Side-chain edits in a minibinder against prepilin peptidase dependent protein D

The target is prepilin peptidase dependent protein D from Enterobacteriaceae.

Target sequence: MSPNRTAVELCALEHGGTSTCDAGVNGIPSPVITRYVSGMSVEKGVITLTGQESLNGLNVIMTPAWDNANGITGWTRNCNIQSDSTLQQACEDVFRFDAN

Starting binder sequence: SNQKRQARFTSRAAAKKMLRQVTRFAKGADPKDPDVKKLKKVLRKLKRAIKRSGAHTPEMRRLQRKAYRLQKRLFRRDIMSAQ

Computed backbone of the complex, before any changes:
């Protein structure tokens, strides 16, 4: 679904892990800036997103679960906003990786 | 899982908190966006509903849910376009 998650999964398969799966190399897109996203980057397979404008103060961290036999078996998400808010709830609802 | 996250929309105090927080979100969003315009209209209705009653009314709950759905839709669109 997500181009960055897909790129990390392929990179990890090709390289036997996530240690070299960084933005701009190994098939992973370069960092992105949009109106509401001041940065989205990948470091060692970990995807980070920072917000701006209406999303000011938002940080999202998506961490892959690497397994030597099965590759990346899943992703966990951390939504961090300076204070509890409806935006925190929206982030958790949108980035729901634990239920299918 | 009988205990859902109903606490988000279960009090007048929660409605007031939501009005403040989502208004701030909407002010930082593109004013020309039809969904942002729609959200601002819902927030005006929520503000009026809060002023009209000291109790947490079904109308407040309906408006809270609508405001949250619109905020989530905008959030999803804005984040997914960056991924």
């Amino acid at each position: 679904m997500s181009p960055n998650r897909t790129a990390v999964e392929l990179c990890a398969l090709e390289h036997g892990g996530t240690s070299t799966c960084d933005a701009g190399v190994n098939g992973i897109p370069s960092p992105v800036i949009t109106r509401y996203v001041s940065g989205m980057s990948v470091e060692k397979g970990v995807i980070t997103l920072t917000g701006q404008e209406s999303l000011n103060g938002l940080n999202v961290i998506m961490t892959p679960a690497w397994d030597n036999a099965n590759g990346i078996t899943g992703w966990t998400r951390n939504c961090n906003i300076q204070s509890d808010s409806t935006l925190q709830q929206a982030c958790e609802d949108v980035f729901r990786f634990d239920a299918n | 899982s009988n205990q859902k996250r109903q606490a988000r929309f279960t009090s007048r105090a929660a409605a007031k908190k939501m009005l403040r927080q989502v208004t701030r979100f909407a002010k930082g969003a593109d004013p020309k966006d039809p969904d942002v315009k729609k959200l601002k209209k819902v927030l005006r209705k929520l503000k009026r509903a809060i002023k009209r009653s000291g109790a947490h009314t079904p109308e407040m709950r309906r408006l809270q849910r609508k405001a949250y759905r619109l905020q989530k839709r905008l959030f999803r669109r804005d984040i997914m376009s960056a991924q």

All structures and binding outcomes described here are computed predictions, not laboratory measurements.

The first design carries D30S, in a binder loop. D30 rests against target R35, forms a salt bridge with it, and makes a backbone hydrogen bond to target Y36. Predicted binding is essentially unchanged, so the starting sequence remains the working design, the one on which the next edit is made. Serine keeps only the backbone bond, which suggests that the salt bridge adds little, as is common for charge pairs exposed to water.

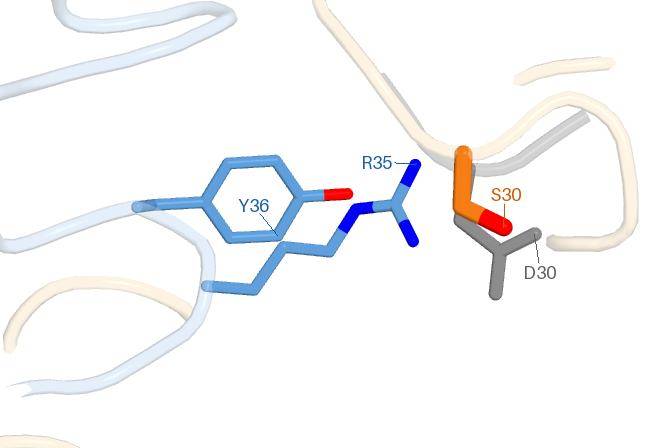
D30S beside target R35 and Y36, with the old side chain in gray, the new one in orange and target residues in blue. Here and below, any dashes link polar atoms that lie close in one sampled model; the description keeps to bonds found in a majority of the models.

Q71W alters the binder's fourth helix, where Q71 touches target T86 and hydrogen bonds to it. This design underperforms badly in silico and is dropped. It cannot be placed on the target with any confidence, so its contacts are unknown. A plausible explanation is that the rigid indole ring does not fit where a slender glutamine meets the target helix.

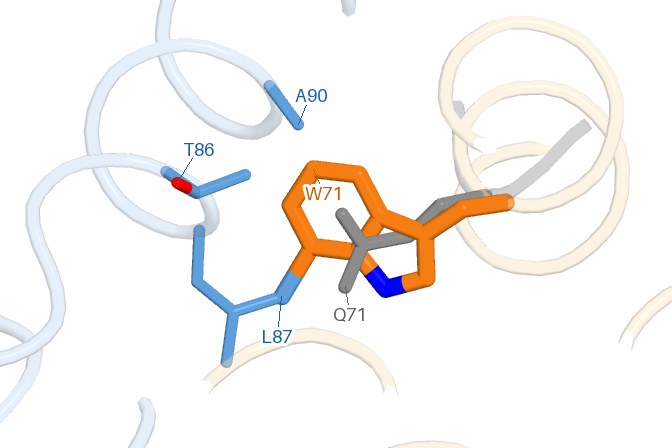
Q71W with target T86, L87 and A90.

Further along the same helix, I79A shortens a side chain that lies against target L49, L55 and F95. The design performs on a par with the working design, and isoleucine stays. Alanine reaches only F95, while binder A82 picks up target M40 and binder Q83 trades its hydrogen bond to target S2 for contacts with M1. These adjustments may offset the lost nonpolar contact.

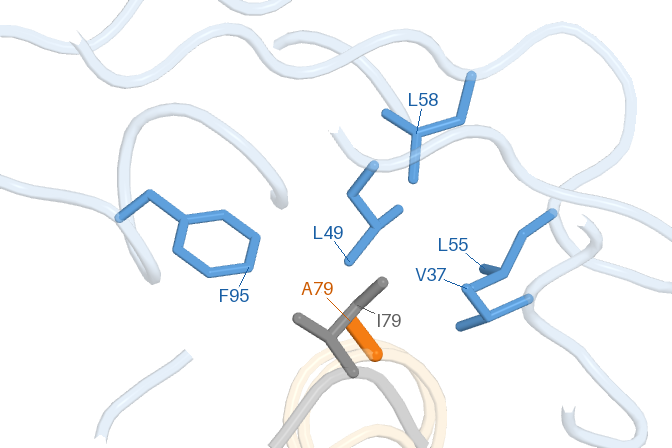
I79A among target V37, L49, L55, L58 and F95.

F75W enlarges an aromatic residue of the fourth helix. F75 sits in a hydrophobic pocket lined by target L55, L58, L87, A90, C91, V94 and F95. The edit is predicted to weaken binding greatly and is not kept. No reliable arrangement of the complex emerges. The pocket probably fits phenylalanine too closely to accept a second, fused ring.

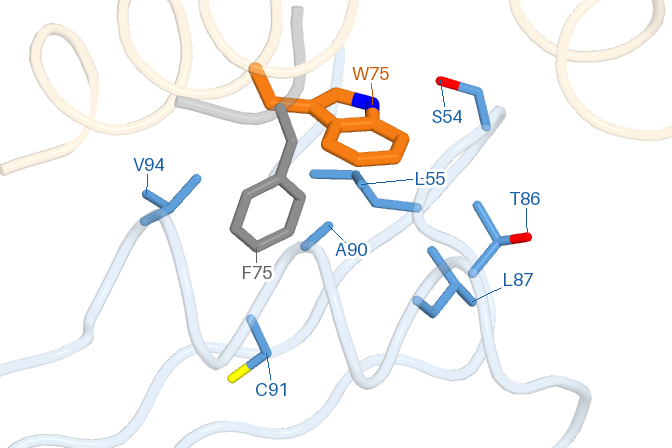
F75W with target S54, L55, T86, L87, A90, C91 and V94.

A29S adds a hydroxyl to a binder loop residue that only grazes target Y36 and S54. The result outperforms the starting sequence in silico and becomes the working design. Serine still makes only glancing contact, now with target R35 as well. Elsewhere, binder Y68 gains target T86, binder I79 loses target L55, and binder Q83 meets target P3 while giving up M40 and its hydrogen bond to S2. These scattered shifts do not clearly explain the gain.

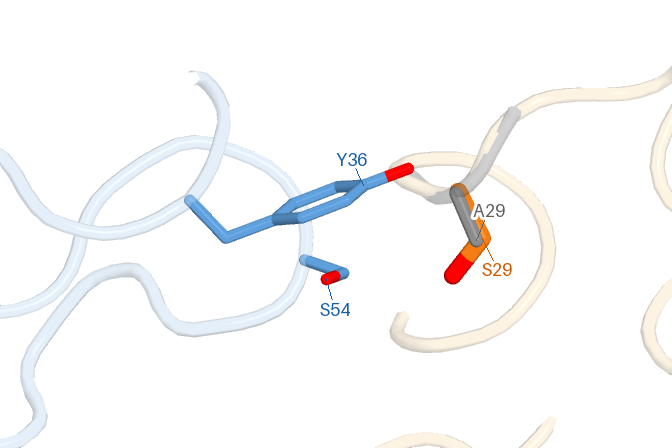
A29S near target Y36 and S54.

The next design adds D78Q, removing a negative charge from a fourth-helix residue that leans on target Y36. It is predicted to strengthen binding by a large margin, and the working design becomes A29S/D78Q. Glutamine retains Y36 and adds a hydrogen bond to target S54, and binder I79 regains target L55. A longer, neutral side chain probably suits this site because it reaches the target without the cost of partly burying a charge.

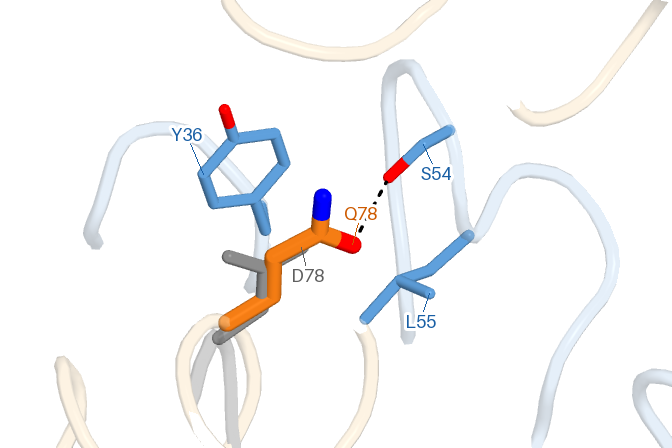
D78Q with target Y36, S54 and L55.

I79M replaces the branched isoleucine, again touching target L49, L55 and F95, with a flexible chain. The prediction hardly moves, and the edit is set aside. Methionine keeps the leucines but loses F95. Binder Q21 takes over from Q71 in hydrogen bonding to target T86, and binder R24 pairs with target D84 as binder K72 loses its salt bridge to target D93. Taken with the alanine result, this suggests that position 79 tolerates varied nonpolar shapes.

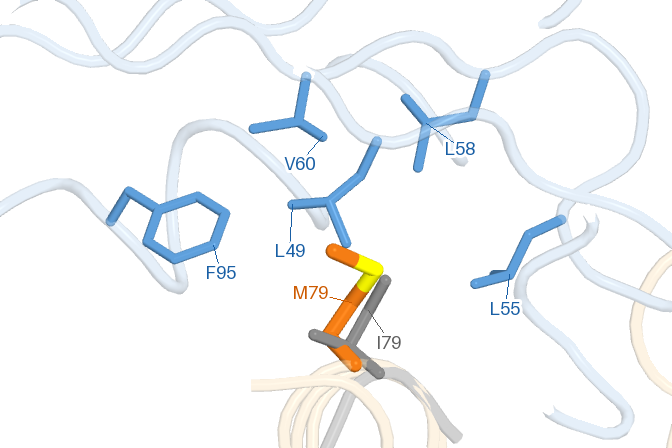
I79M among target L49, L55, L58, V60 and F95.

In the binder's first helix, R8L replaces an arginine that lies against target Q89. This design outperforms the working design in silico, so R8L is carried forward with A29S/D78Q. Leucine contacts both T86 and Q89 on the target helix. Binder K4 also gains a salt bridge to target E92, and binder Q21 engages target T86 and the backbone of S85. A compact nonpolar group may let the helices settle together more closely.

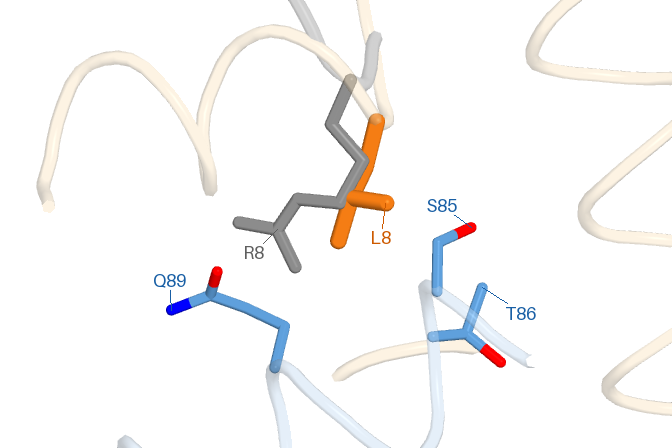
R8L beside target S85, T86 and Q89.

L8A then trims that leucine, which spans target T86 and Q89, to a methyl group. Binding is predicted to weaken, and leucine is retained. Alanine has no consistent contact with the target, the salt bridge from binder K4 disappears, and binder Q71 lets go of target T86. The benefit of leucine therefore seems to depend on its nonpolar bulk, since alanine also lacks arginine's charge.

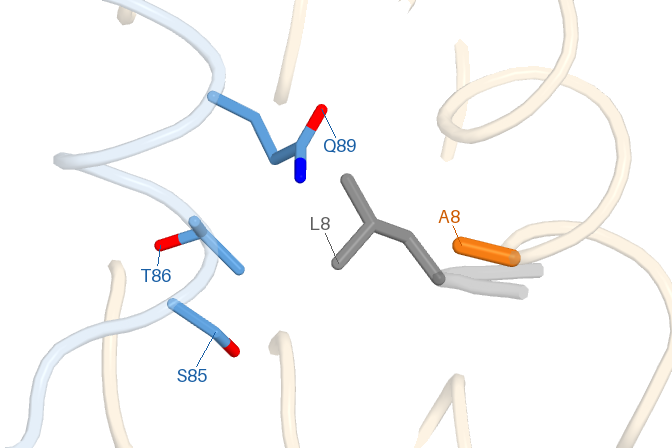
L8A beside target S85, T86 and Q89.

Q78M exchanges an amide for a thioether where the binder touches target Y36 and hydrogen bonds to S54. The two designs are about level in silico, and glutamine stays. Methionine loses the hydrogen bond but contacts target Y36 and L55, while binder S29 now bonds to target S54. The bond from position 78 thus appears replaceable when the side chain is neutral and similarly long.

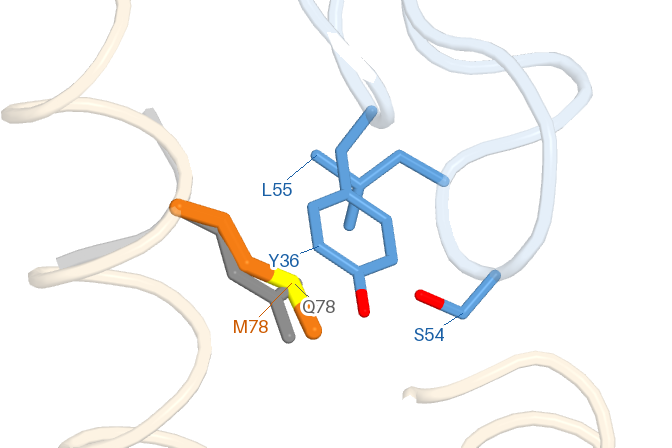
Q78M with target Y36, S54 and L55.

In the second helix, G28N gives a side chain to a binder glycine whose backbone hydrogen bonds to that of target S54. No appreciable change in binding is predicted, so the working design keeps glycine. Asparagine preserves the bond and lies against target E53 and S54, while binder F25 loses target L55. There seems to be room for a side chain here, with little reward for filling it.

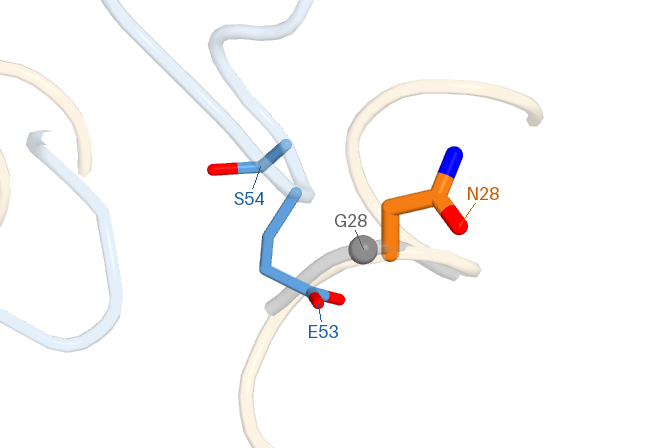
G28N next to target E53 and S54.

Q78R puts a positive charge in place of the glutamine that meets target Y36 and S54. The design underperforms in silico and is discarded. Arginine keeps both the Y36 contact and the S54 hydrogen bond, but binder F25, Q71 and K72 lose close contact with target L55, T86 and A90, respectively. Because glutamine and methionine fare better than either aspartate or arginine, the site probably prefers an uncharged residue, although arginine's size may also matter.

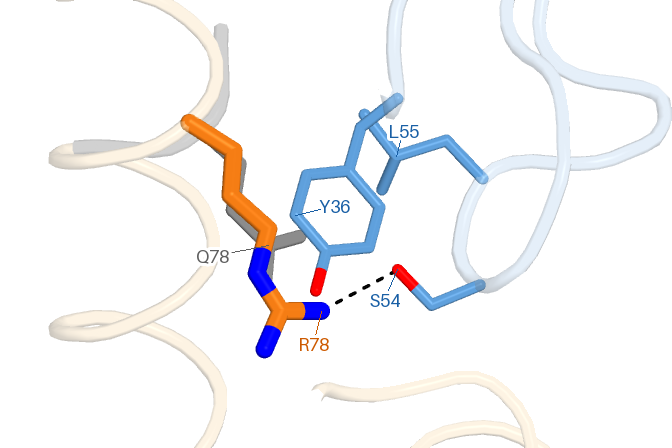
Q78R with target Y36, S54 and L55.

K45Q neutralizes a lysine in the binder's third helix that has no lasting contact with the target. The computed outcome is much the same, and the edit is not adopted. Glutamine makes no stable contact either, as expected for a position away from the interface.

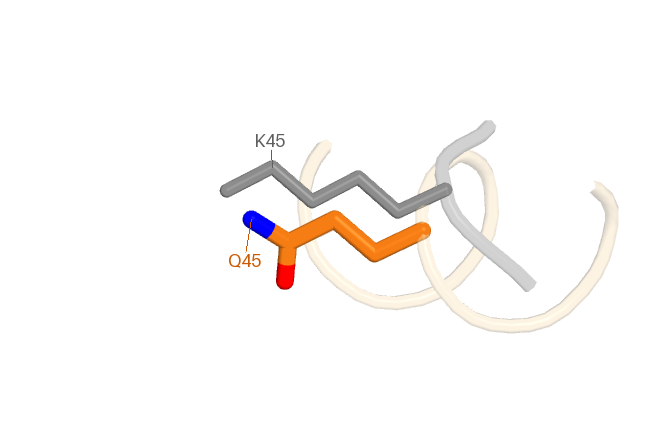
K45Q, with no target residue near enough to be drawn.

Y68F removes a hydroxyl from the fourth helix. Binder Y68 lies over target Q89 and A90 and hydrogen bonds to their backbones and to D93. The design matches the working design in silico, leaving tyrosine in place. Phenylalanine loses the hydrogen bonds but still covers Q89 and A90, so the ring likely supplies most of this position's value. Interface hydrogen bonds often do little more than replace bonds to water.

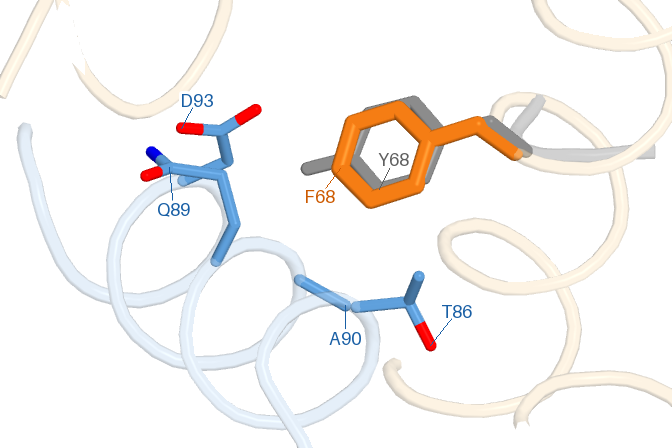
Y68F with target T86, Q89, A90 and D93.

F25M replaces a second-helix ring that contacts target S54, L55 and L87. Predicted binding holds steady, and the working design is unchanged. Methionine keeps S54 and L87 but misses L55, and binder Q21 gains a hydrogen bond to target T86 as binder Q71 loses one. A flexible nonpolar chain appears to be an adequate substitute for the ring.

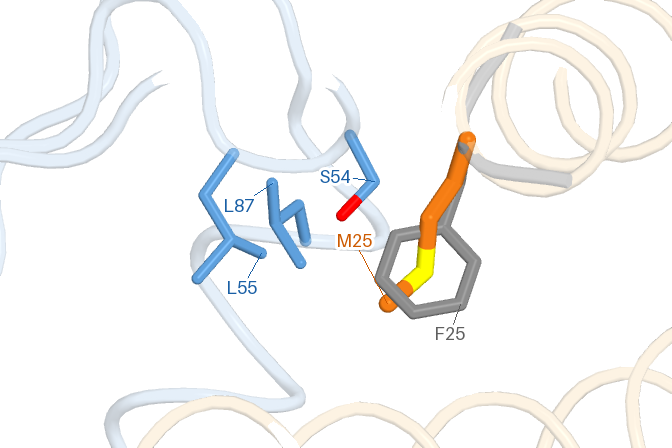
F25M against target S54, L55 and L87.

R5S shortens a first-helix arginine that touches target Q89 and forms a salt bridge with D93, while sitting near the positively charged target R96. The edit is neutral in silico and is not carried forward. Serine retains only the Q89 contact. Losing an attraction and a repulsion together may leave the balance about where it was.

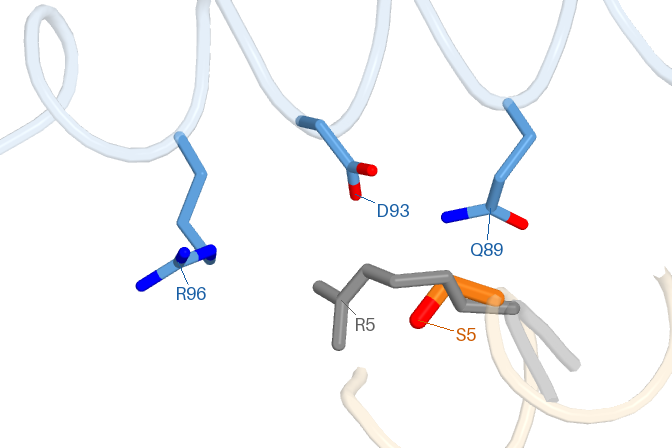
R5S near target Q89, D93 and R96.

At the neighboring position, K4H replaces the binder lysine that pairs with target E92. This design neither outperforms nor underperforms in silico, so lysine remains. Histidine merely brushes target Q89, while binder R5 makes closer contact with target D93. Like the salt bridge from binder D30, this one appears dispensable.

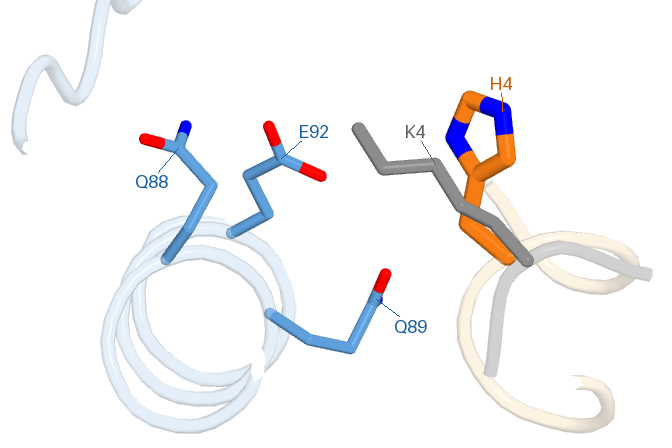
K4H with target Q88, Q89 and E92.

F75Y adds a hydroxyl to the ring enclosed by target L55, L58, L87, A90, C91, V94 and F95. It is predicted to weaken binding severely, and phenylalanine is kept. Tyrosine still occupies the pocket but loses F95, and binder K4, Q21 and F25 lose contacts with target E92, T86 and L55, respectively. Burying a polar group among nonpolar residues is probably costly, and, as with tryptophan, there may be no room for the extra bulk.

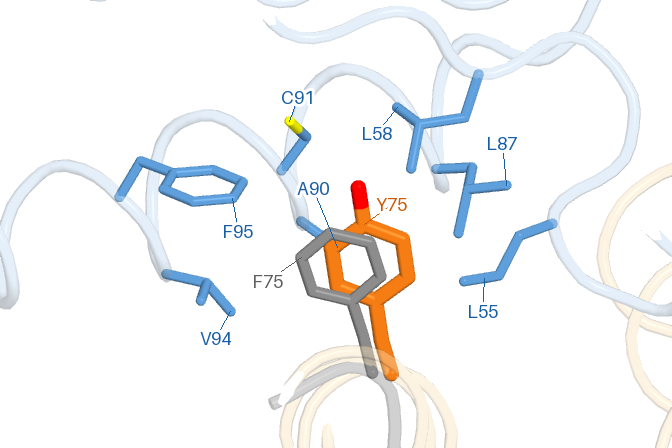
F75Y among target L55, L58, L87, A90, C91, V94 and F95.

The best design of the series is R8L/A29S/D78Q. It far outperforms the starting sequence in silico, and its interface is predicted with confidence.

Final binder sequence: SNQKRQALFTSRAAAKKMLRQVTRFAKGSDPKDPDVKKLKKVLRKLKRAIKRSGAHTPEMRRLQRKAYRLQKRLFRRQIMSAQ

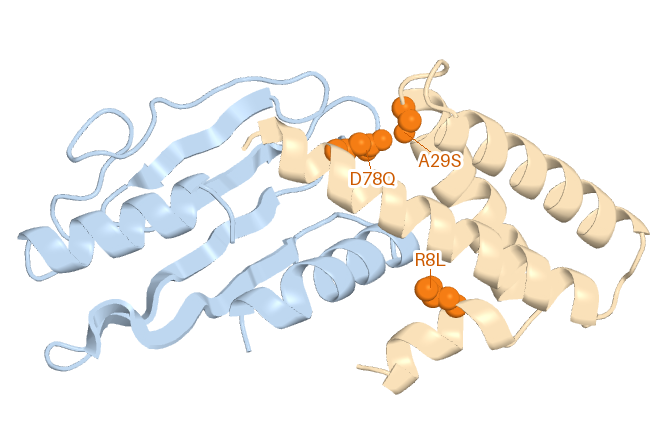
The whole final complex, with the target in pale blue, the binder in pale orange and side chains that differ from the start as orange spheres.

Against this target, the predictions favor a binder anchored by phenylalanine at position 75, in the hydrophobic pocket between the target's L55 and L58 and its helix bearing L87 to F95. They favor leucine at binder position 8 against target T86 and Q89, and a long, uncharged side chain such as glutamine or methionine at position 78 beside target Y36. Glutamine suits binder position 71, and serine is preferred to alanine at 29, for reasons the contacts leave unclear.

The surrounding binder positions are more forgiving, accepting tyrosine or phenylalanine at 68 and different nonpolar side chains at 25 and 79. The salt bridges from positions 4, 5 and 30 can each be removed singly at little predicted cost. What the predictions disfavor is a larger or more polar ring at 75, a bulky tryptophan at 71, a charge of either sign at 78, and a very small or charged residue at 8.